# Fitting a minibinder to a phage-associated protein

We start with an 87-residue helical minibinder that lies against its target, a putative phage-associated protein from Gammaproteobacteria, mainly along its second and third helices.

Target: MANSVDVARELLKLANKDGKSLTNMQLQKLVYIAHGLHLAYHDKPLLDEEVSAWKHGPVIPKVYYAFKQYLNTAIDTQTEGSPQLGFSSDEIDSIRGAYDNFAKFNGWTLRNITHKEGSPWWKVWYDRKGRETFNAIIPNSVIKEHYLTIKETGKATIL

Starting binder: MIEEVKKIIEELLKELLKAIEEYLKNPTPENKKKLKKVFDKAEKLEDLYLKLLEKVKDPKKKAEYEAFNEKVDELMEIGYGLVGPQR

Predicted complex (target, then binder):
């Protein structure tokens, strides 16, 4: 299990190595996806905090608050990327898996695929009254169940 | 019609950014109320924009409108974190 902001900084480090930038929206969704992959492939939580359901999809609040100063601009990956973090091999696998498969998508696309009917976010937002409660939790059990289906089918159109 | 809504959102985003910055610098109840008003207005217009965007069939135009909305979404998510609990 890892600090959620450290996971975010590892993703920013990978982007910096690729000469790419990430927005806050992309970063939120990639951290969430890494957590989902870890739950399904390694049967334990990646993040040291729970995922929240906000209007625009799943959010990790500590990551939101750590990078909110960038507002709607690209995050400075050279400054914010962490060069040395102590992740286990399973944690690295999940973080790299999220990055390699999904960092190519813009924030709009990542928002939409994590926001679709049938997603863990959608179940909390609509089925569990998340839209009525600030910062409603998306339980790890709901995320894991969904990502196990992705693992078994190979279909990642709804995350 | 989506171009007209886009233009209105562009101006409203300037107001929203200013209200966010003012509240972060000086988090008074008055500044929170001002931010909430601008955020609620922007949220309604974003909802309308997204409905109109669903109807756009030209792939190039749709991509243009989606890229614009990415900037809207980024700022709206920040606003939601600050004043969104009333939803």
């Amino acid at each position: 299990m890892a600090n959620s902001v450290d996971v975010a900084r590892e993703l920013l480090k990978l982007a910096n190595k690729d000469g790419k930038s990430l927005t806050n929206m992309q970063l939120q969704k990639l951290v969430y996806i890494a957590h989902g992959l870890h739950l399904a492939y390694h049967d334990k939580p990646l993040l040291d905090e729970e995922v929240s359901a906000w209007k625009h999809g799943p959010v990790i609040p500590k990551v939101y608050y750590a990078f909110k100063q960038y507002l709607n601009t690209a995050i400075d990956t050279q400054t914010e990327g962490s060069p040395q973090l102590g992740f286990s091999s399973d944690e690295i696998d999940s973080i790299r898996g999220a990055y390699d498969n999904f960092a190519k998508f813009n924030g709009w696309t990542l928002r939409n695929i994590t926001h679709k009917e049938g997603s863990p976010w959608w179940k909390v937002w609509y089925d569990r009254k998340g839209r009525e409660t600030f910062n409603a939790i998306i339980p790890n059990s709901v995320i894991k169940e969904h990502y196990l289906t992705i693992k078994e089918t190979g279909k990642a159109t709804i995350l | 019609m989506i171009e007209e809504v886009k233009k209105i959102i562009e101006e409203l985003l300037k107001e929203l950014l200013k209200a966010i910055e003012e509240y972060l610098k000086n988090p008074t109840p008055e500044n929170k109320k001002k931010l909430k008003k601008v955020f609620d207005k922007a949220e309604k217009l974003e909802d309308l924009y997204l409905k109109l965007l669903e109807k756009v069939k030209d792939p190039k135009k749709k991509a243009e409108y989606e890229a614009f909305n990415e900037k809207v979404d980024e700022l709206m998510e920040i606003g939601y974190g600050l004043v969104g609990p009333q939803r």

The binder presents an acidic face: Glu43 and Asp47 form salt bridges with target Lys55, Asp73 with target Arg111, and Glu77 with target Lys29. Its Ile78 and Tyr80 rest against largely aromatic patches. Every structure here is predicted, and every outcome is computed from the modelled interface rather than measured. Each variant is compared with its parent, the best design so far.

## 1. Positions 46, 76 and 78

Binder Glu46 hydrogen-bonds to target His56, which binder Met76 grazes, while binder Ile78 lies against target Tyr64 and Leu71. What do p.Glu46Lys, p.Met76Ile and p.Ile78Glu do together?

Predicted binding is weaker, so the parent stays. The variant cannot be placed reliably; reversing one charge and putting another against a hydrophobic patch are both plausible costs.

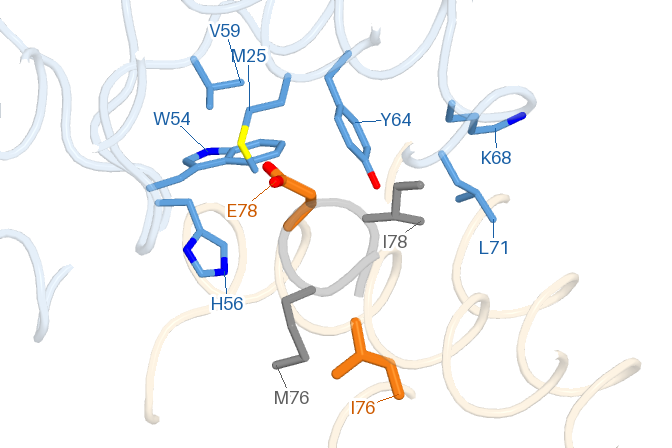
Mutations p.Ile78Glu and p.Met76Ile, with old side chains gray, new ones orange, and target residues, including His56, Tyr64 and Leu71, blue. The close-ups each come from a single predicted structure, whose polar contacts are dashed; the text counts only contacts that most of the models share.

## 2. Positions 45 and 73

Binder Leu45 has no steady partner, whereas Asp73 touches target Met25, His56 and Arg111. How do p.Leu45Gln and p.Asp73Glu fare?

They are predicted to be tolerated, but are not kept. Binder Glu73 trades target Met25 for Trp108, and binder Glu46 loses its hydrogen bond. The surviving salt bridge to target Arg111 may explain the even result.

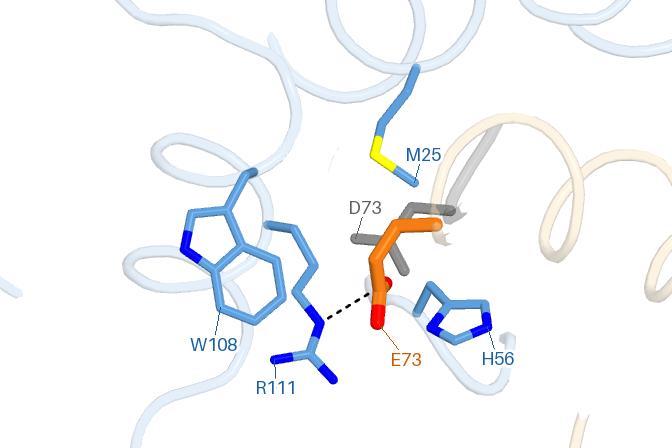
Mutation p.Asp73Glu among target Met25, His56, Trp108 and Arg111.

## 3. Positions 43, 70 and 77

Binder Glu43 and Glu77 pair with target lysines, and Glu70 hydrogen-bonds to the backbone of target Gly107. What follows from p.Glu43Tyr, p.Glu70Arg and p.Glu77Asp?

The variant scores below the parent and is dropped. Its pose is uncertain, but removing two acids and shortening a third may spoil the match to this basic surface.

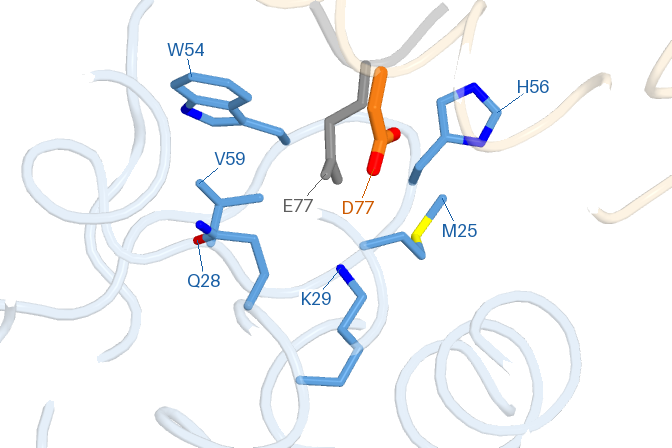
Mutation p.Glu77Asp near target Met25, Lys29 and Trp54.

## 4. Positions 74 and 85

Binder Glu74 hydrogen-bonds to target Thr23, and binder Pro85 brushes target Phe134. What would you expect of p.Glu74Asp with p.Pro85Val?

Predicted affinity falls, and the parent stands. With no dependable pose, contacts cannot tell us why.

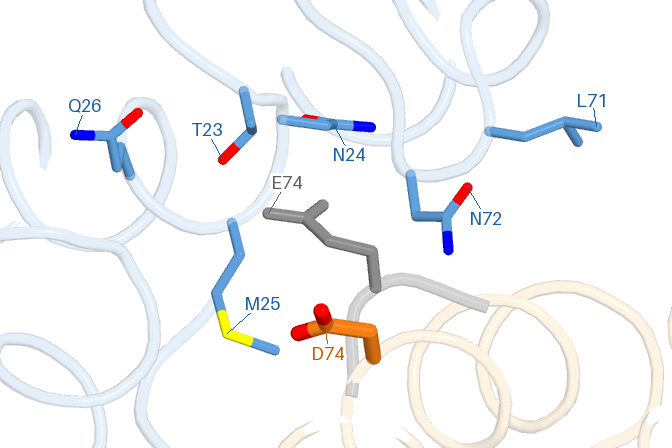
Mutation p.Glu74Asp beside target Thr23, Met25 and Asn72.

## 5. Positions 73 and 78

Recall that binder Asp73 pairs with target Arg111, and binder Ile78 covers target Tyr64 and Leu71. Where do p.Asp73Glu and p.Ile78Ser take us?

The variant scores about level with the parent, which stays. Binder Glu73 keeps the salt bridge, while Ser78 retains a backbone hydrogen bond to target Tyr64 and also bonds through its side chain, perhaps offsetting the lost packing.

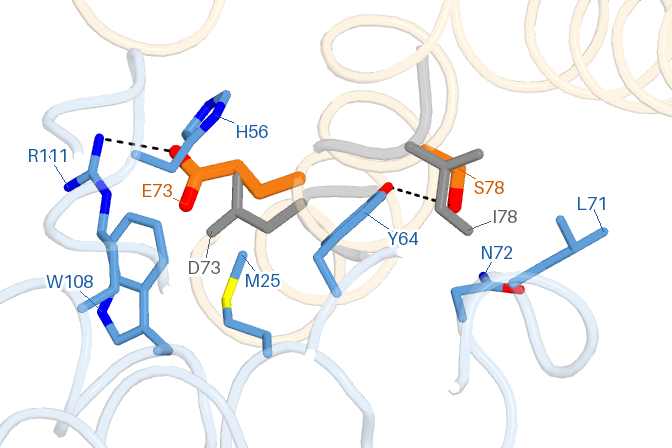
Mutations p.Asp73Glu and p.Ile78Ser with target Tyr64, Leu71 and Arg111.

## 6. Positions 78, 80 and 85

Binder Tyr80 meets target Trp54, Lys55, Trp125 and Phe134; binder Ile78 touches target Tyr64, and Pro85 skims the interface. What about p.Ile78Trp, p.Tyr80Trp and p.Pro85Gly?

They are predicted to weaken binding and are discarded. No clear pose emerges. The tryptophans may be too bulky, or glycine may loosen the loop.

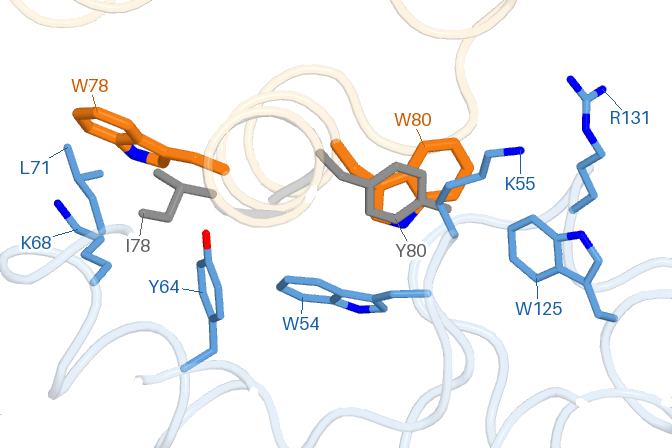
Mutations p.Tyr80Trp and p.Ile78Trp near target Trp54, Tyr64 and Trp125.

## 7. Positions 21, 66 and 76

Binder Glu66 leans on target Trp108, while binder Glu21 and Met76 just reach target Leu71 and His56, respectively. How do p.Glu21Asp, p.Glu66Trp and p.Met76Ala compare?

Predicted binding is weaker, so none is kept. The placement is too uncertain to reveal a cause.

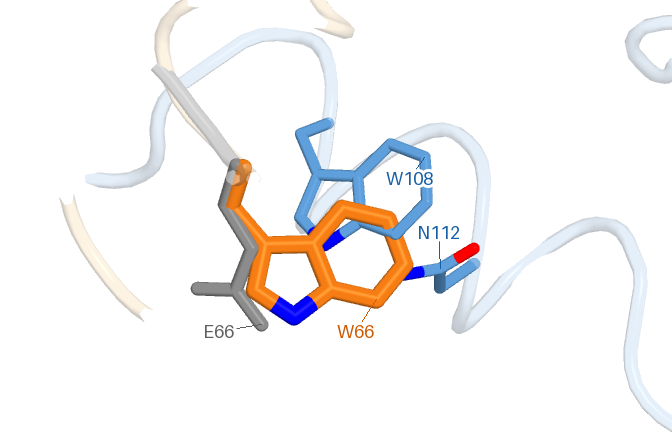
Mutation p.Glu66Trp, with the designs superimposed, beside target Trp108 and Asn112.

## 8. Positions 70, 74 and 77

Binder Glu70, Glu74 and Glu77 make polar contacts with target Gly107, Thr23 and Lys29, respectively. What happens with p.Glu70Ala, p.Glu74Asp and p.Glu77Thr?

Predicted affinity hardly moves, and the parent remains. Those polar contacts vanish, but binder Ala70, Asp74, Met76 and Thr77 sit against target Trp108, Asn72, His56 and Trp54, respectively. Packing may compensate for the lost bonds.

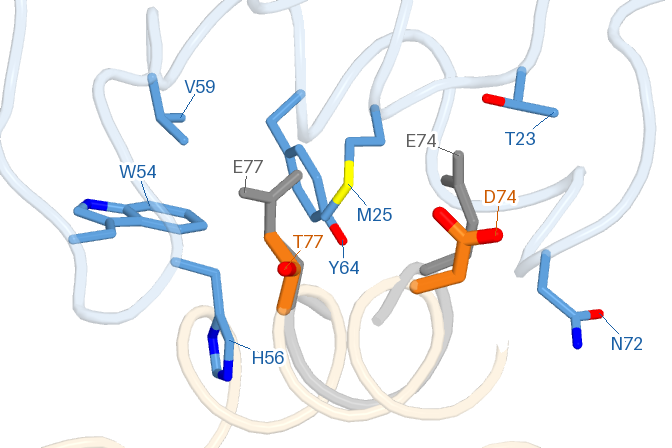
Mutations p.Glu77Thr and p.Glu74Asp with target Met25, Trp54 and Asn72.

## 9. Positions 71, 78 and 87

Binder Lys71 grazes target Asn72, binder Ile78 contacts target Tyr64 and Leu71, and binder Arg87 brushes target Glu132 and Thr133. What of p.Lys71Val, p.Ile78Ser and p.Arg87His?

This variant scores below the parent and is set aside, its pose unresolved. Since Ser78 is tolerated in variant 5, the accompanying mutations probably matter.

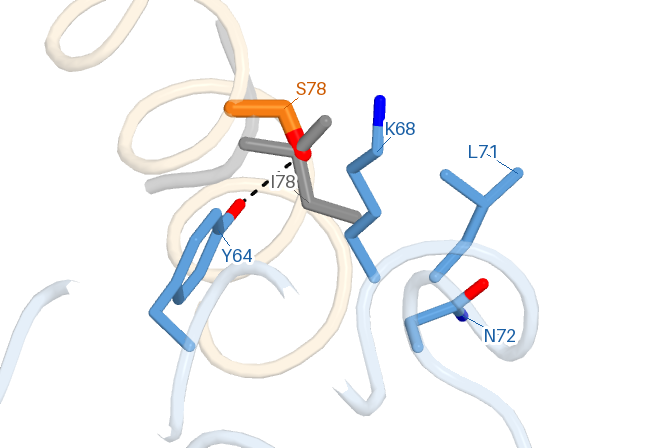
Mutation p.Ile78Ser near target Tyr64, Lys68 and Leu71.

## 10. Positions 21, 80 and 87

Binder Tyr80 sits among target Trp54, Trp125 and Phe134, while binder Glu21 and Arg87 make only glancing contacts. How do p.Glu21Asp, p.Tyr80Lys and p.Arg87Gln turn out?

Predicted affinity falls sharply, and we keep the parent. No trustworthy pose is available, but replacing a ring with a positive charge, amid aromatics and beside target Lys55, is a likely cause.

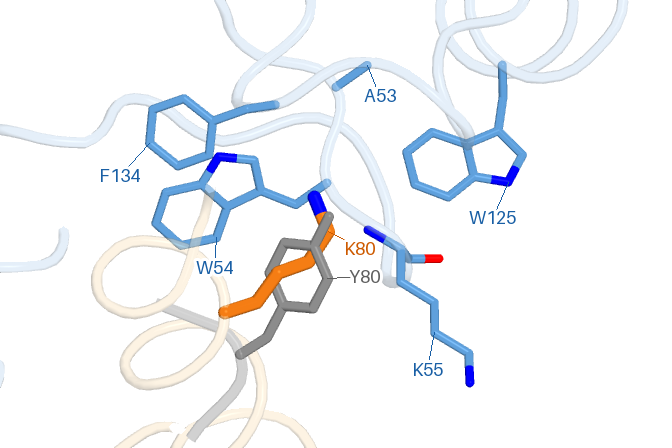
Mutation p.Tyr80Lys among target Trp54, Lys55, Trp125 and Phe134.

## 11. Positions 43 and 74

Binder Glu43 pairs with target Lys55, and binder Glu74 bonds to target Thr23. What is your guess for p.Glu43Lys with p.Glu74Thr?

The pair is predicted to be severely damaging and is dropped. The binder has no settled placement, though swapping a salt bridge for two neighbouring lysines suggests repulsion.

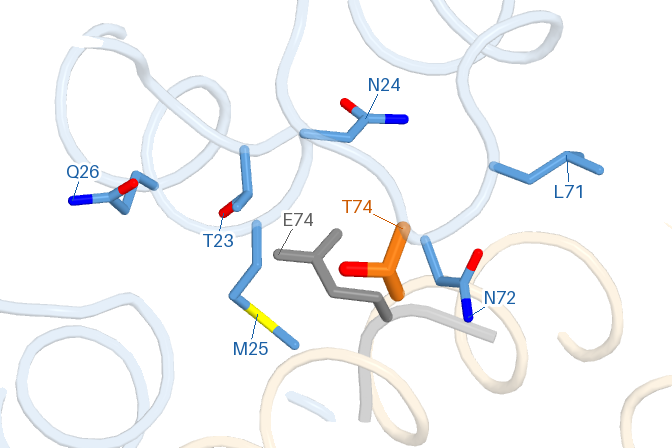
Mutation p.Glu74Thr beside target Thr23, Met25 and Asn72.

## 12. Positions 47 and 70

Binder Asp47 also pairs with target Lys55, and binder Glu70 touches target Asn106 and Gly107. What comes of p.Asp47Thr and p.Glu70Leu?

Predicted binding is weaker, leaving the parent in place. The pose is unreliable, but variant 8 manages without Glu70, so suspicion falls on the lost Asp47 salt bridge or on leucine's bulk.

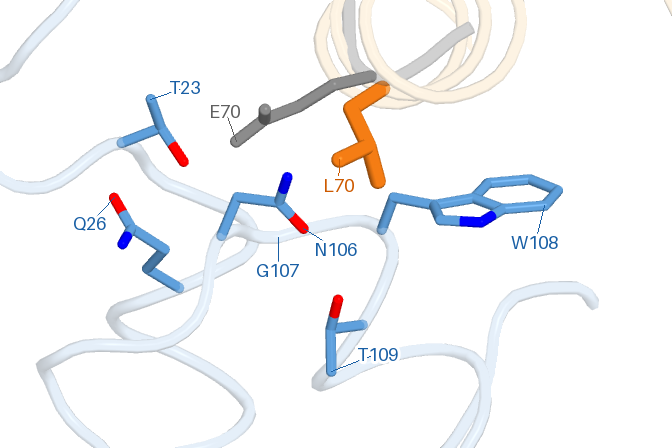
Mutation p.Glu70Leu, with the designs superimposed, near target Asn106, Gly107 and Trp108.

## 13. Positions 69, 85 and 87

Binder Asn69 rests on target Trp108. In the binder's tail, Pro85 skims target Phe134, and Arg87 skims target Glu132 and Thr133. What do p.Asn69Leu, p.Pro85Phe and p.Arg87Glu bring?

Predicted affinity rises sharply, and this variant becomes the parent. Binder Phe85 nestles against target Trp54, Pro61, Phe134 and Asn135. Binder Leu69 stays on target Trp108, while Glu87 only grazes target Tyr65. Better hydrophobic packing probably helps, though no mutation can be credited alone.

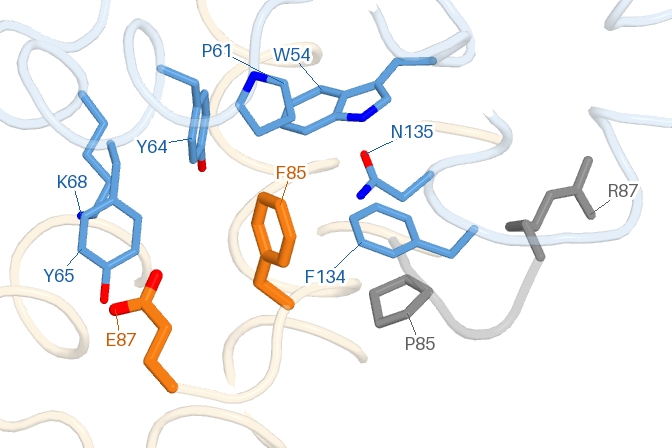
Mutations p.Pro85Phe and p.Arg87Glu, with the designs superimposed, near target Trp54, Tyr65 and Phe134.

## 14. Positions 24 and 87

In this parent, Leu24 lies against target Lys68, and binder Glu87 brushes target Tyr65. How does it respond to p.Leu24Lys and p.Glu87Arg?

The variant scores far below the parent and is discarded. Its pose is unclear, but both mutations add positive charge, which may be repelled around target Lys68.

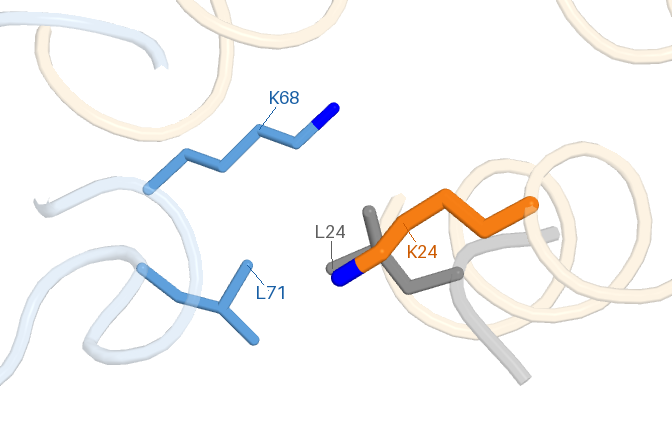
Mutation p.Leu24Lys beside target Lys68 and Leu71.

## 15. Positions 24, 43 and 73

Binder Leu24 touches target Lys68, while binder Glu43 and Asp73 pair with target Lys55 and Arg111. What results from p.Leu24Phe, p.Glu43Val and p.Asp73Leu?

They are predicted to weaken binding greatly, so the parent stays. Binder Phe24 reaches target Lys68, Gln69 and Leu71, and binder Leu73 meets target Met25, His56 and Trp108. Losing the original salt bridges likely outweighs this packing, even though binder Glu46 now pairs with target Lys55.

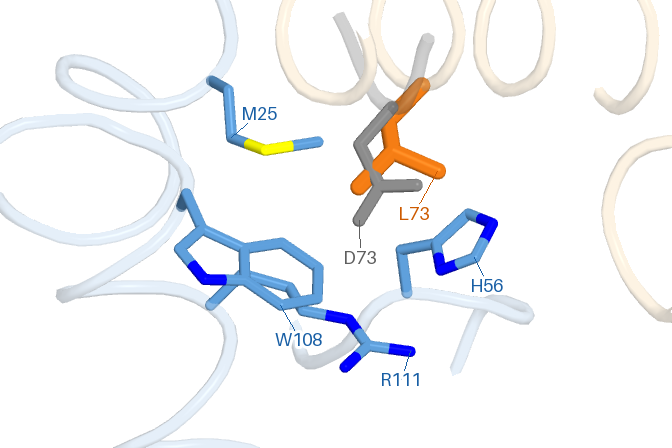
Mutation p.Asp73Leu among target Met25, His56, Trp108 and Arg111.

## 16. Positions 21 and 74

Binder Glu21 scarcely reaches target Leu71, while binder Glu74 contacts target Thr23, Met25 and Asn72. Where do p.Glu21Lys and p.Glu74Gly lead?

Predicted binding is stronger, and both are kept. Binder Lys21 settles against target Leu71, while Gly74 makes little contact. Binder Lys71 gains a backbone hydrogen bond to target Asn72, and binder Met76 meets target His56. Removing a side chain may allow a closer fit, but the two effects cannot be separated.

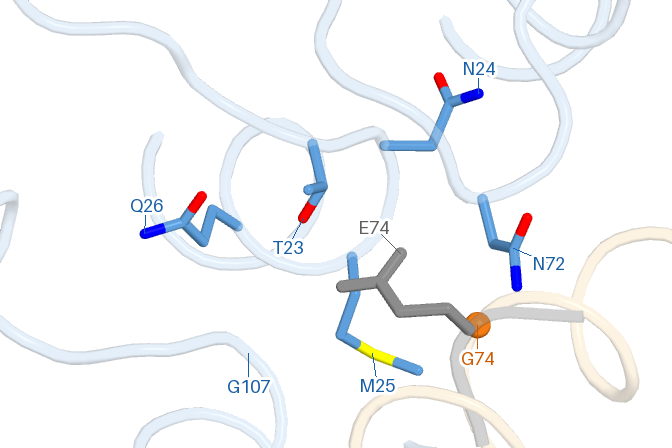
Mutation p.Glu74Gly near target Thr23, Met25 and Asn72.

## What does this target want?

Variant 16 is the best overall and scores far above the start, with a confidently predicted interface. It carries p.Glu21Lys, p.Asn69Leu, p.Glu74Gly, p.Pro85Phe and p.Arg87Glu.

Final binder: MIEEVKKIIEELLKELLKAIKEYLKNPTPENKKKLKKVFDKAEKLEDLYLKLLEKVKDPKKKAEYEAFLEKVDGLMEIGYGLVGFQE

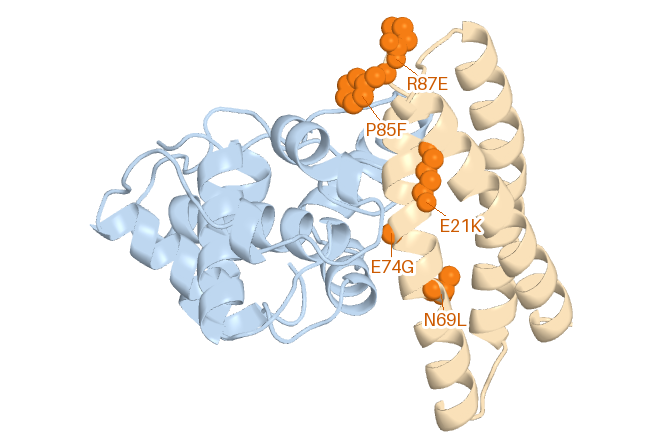
The final complex, with the target pale blue, the binder pale orange, and side chains that differ from the start as orange spheres.

The predictions favor acids at binder positions 43 and 47, facing target Lys55, and either Asp or Glu at 73, facing target Arg111. They also favor hydrophobic packing: binder Leu69 on target Trp108, binder Leu24 along target Lys68, and binder Tyr80 and Phe85 against target Trp54 and Phe134. Binder positions 70, 74, 77 and 78 accept smaller side chains in some combinations.

They disfavor lysine at binder positions 24, 43 and 80, paired tryptophans at 78 and 80, and trading the acids at 43 and 73 for hydrophobic residues. Because every variant combines mutations, each of these preferences remains an inference.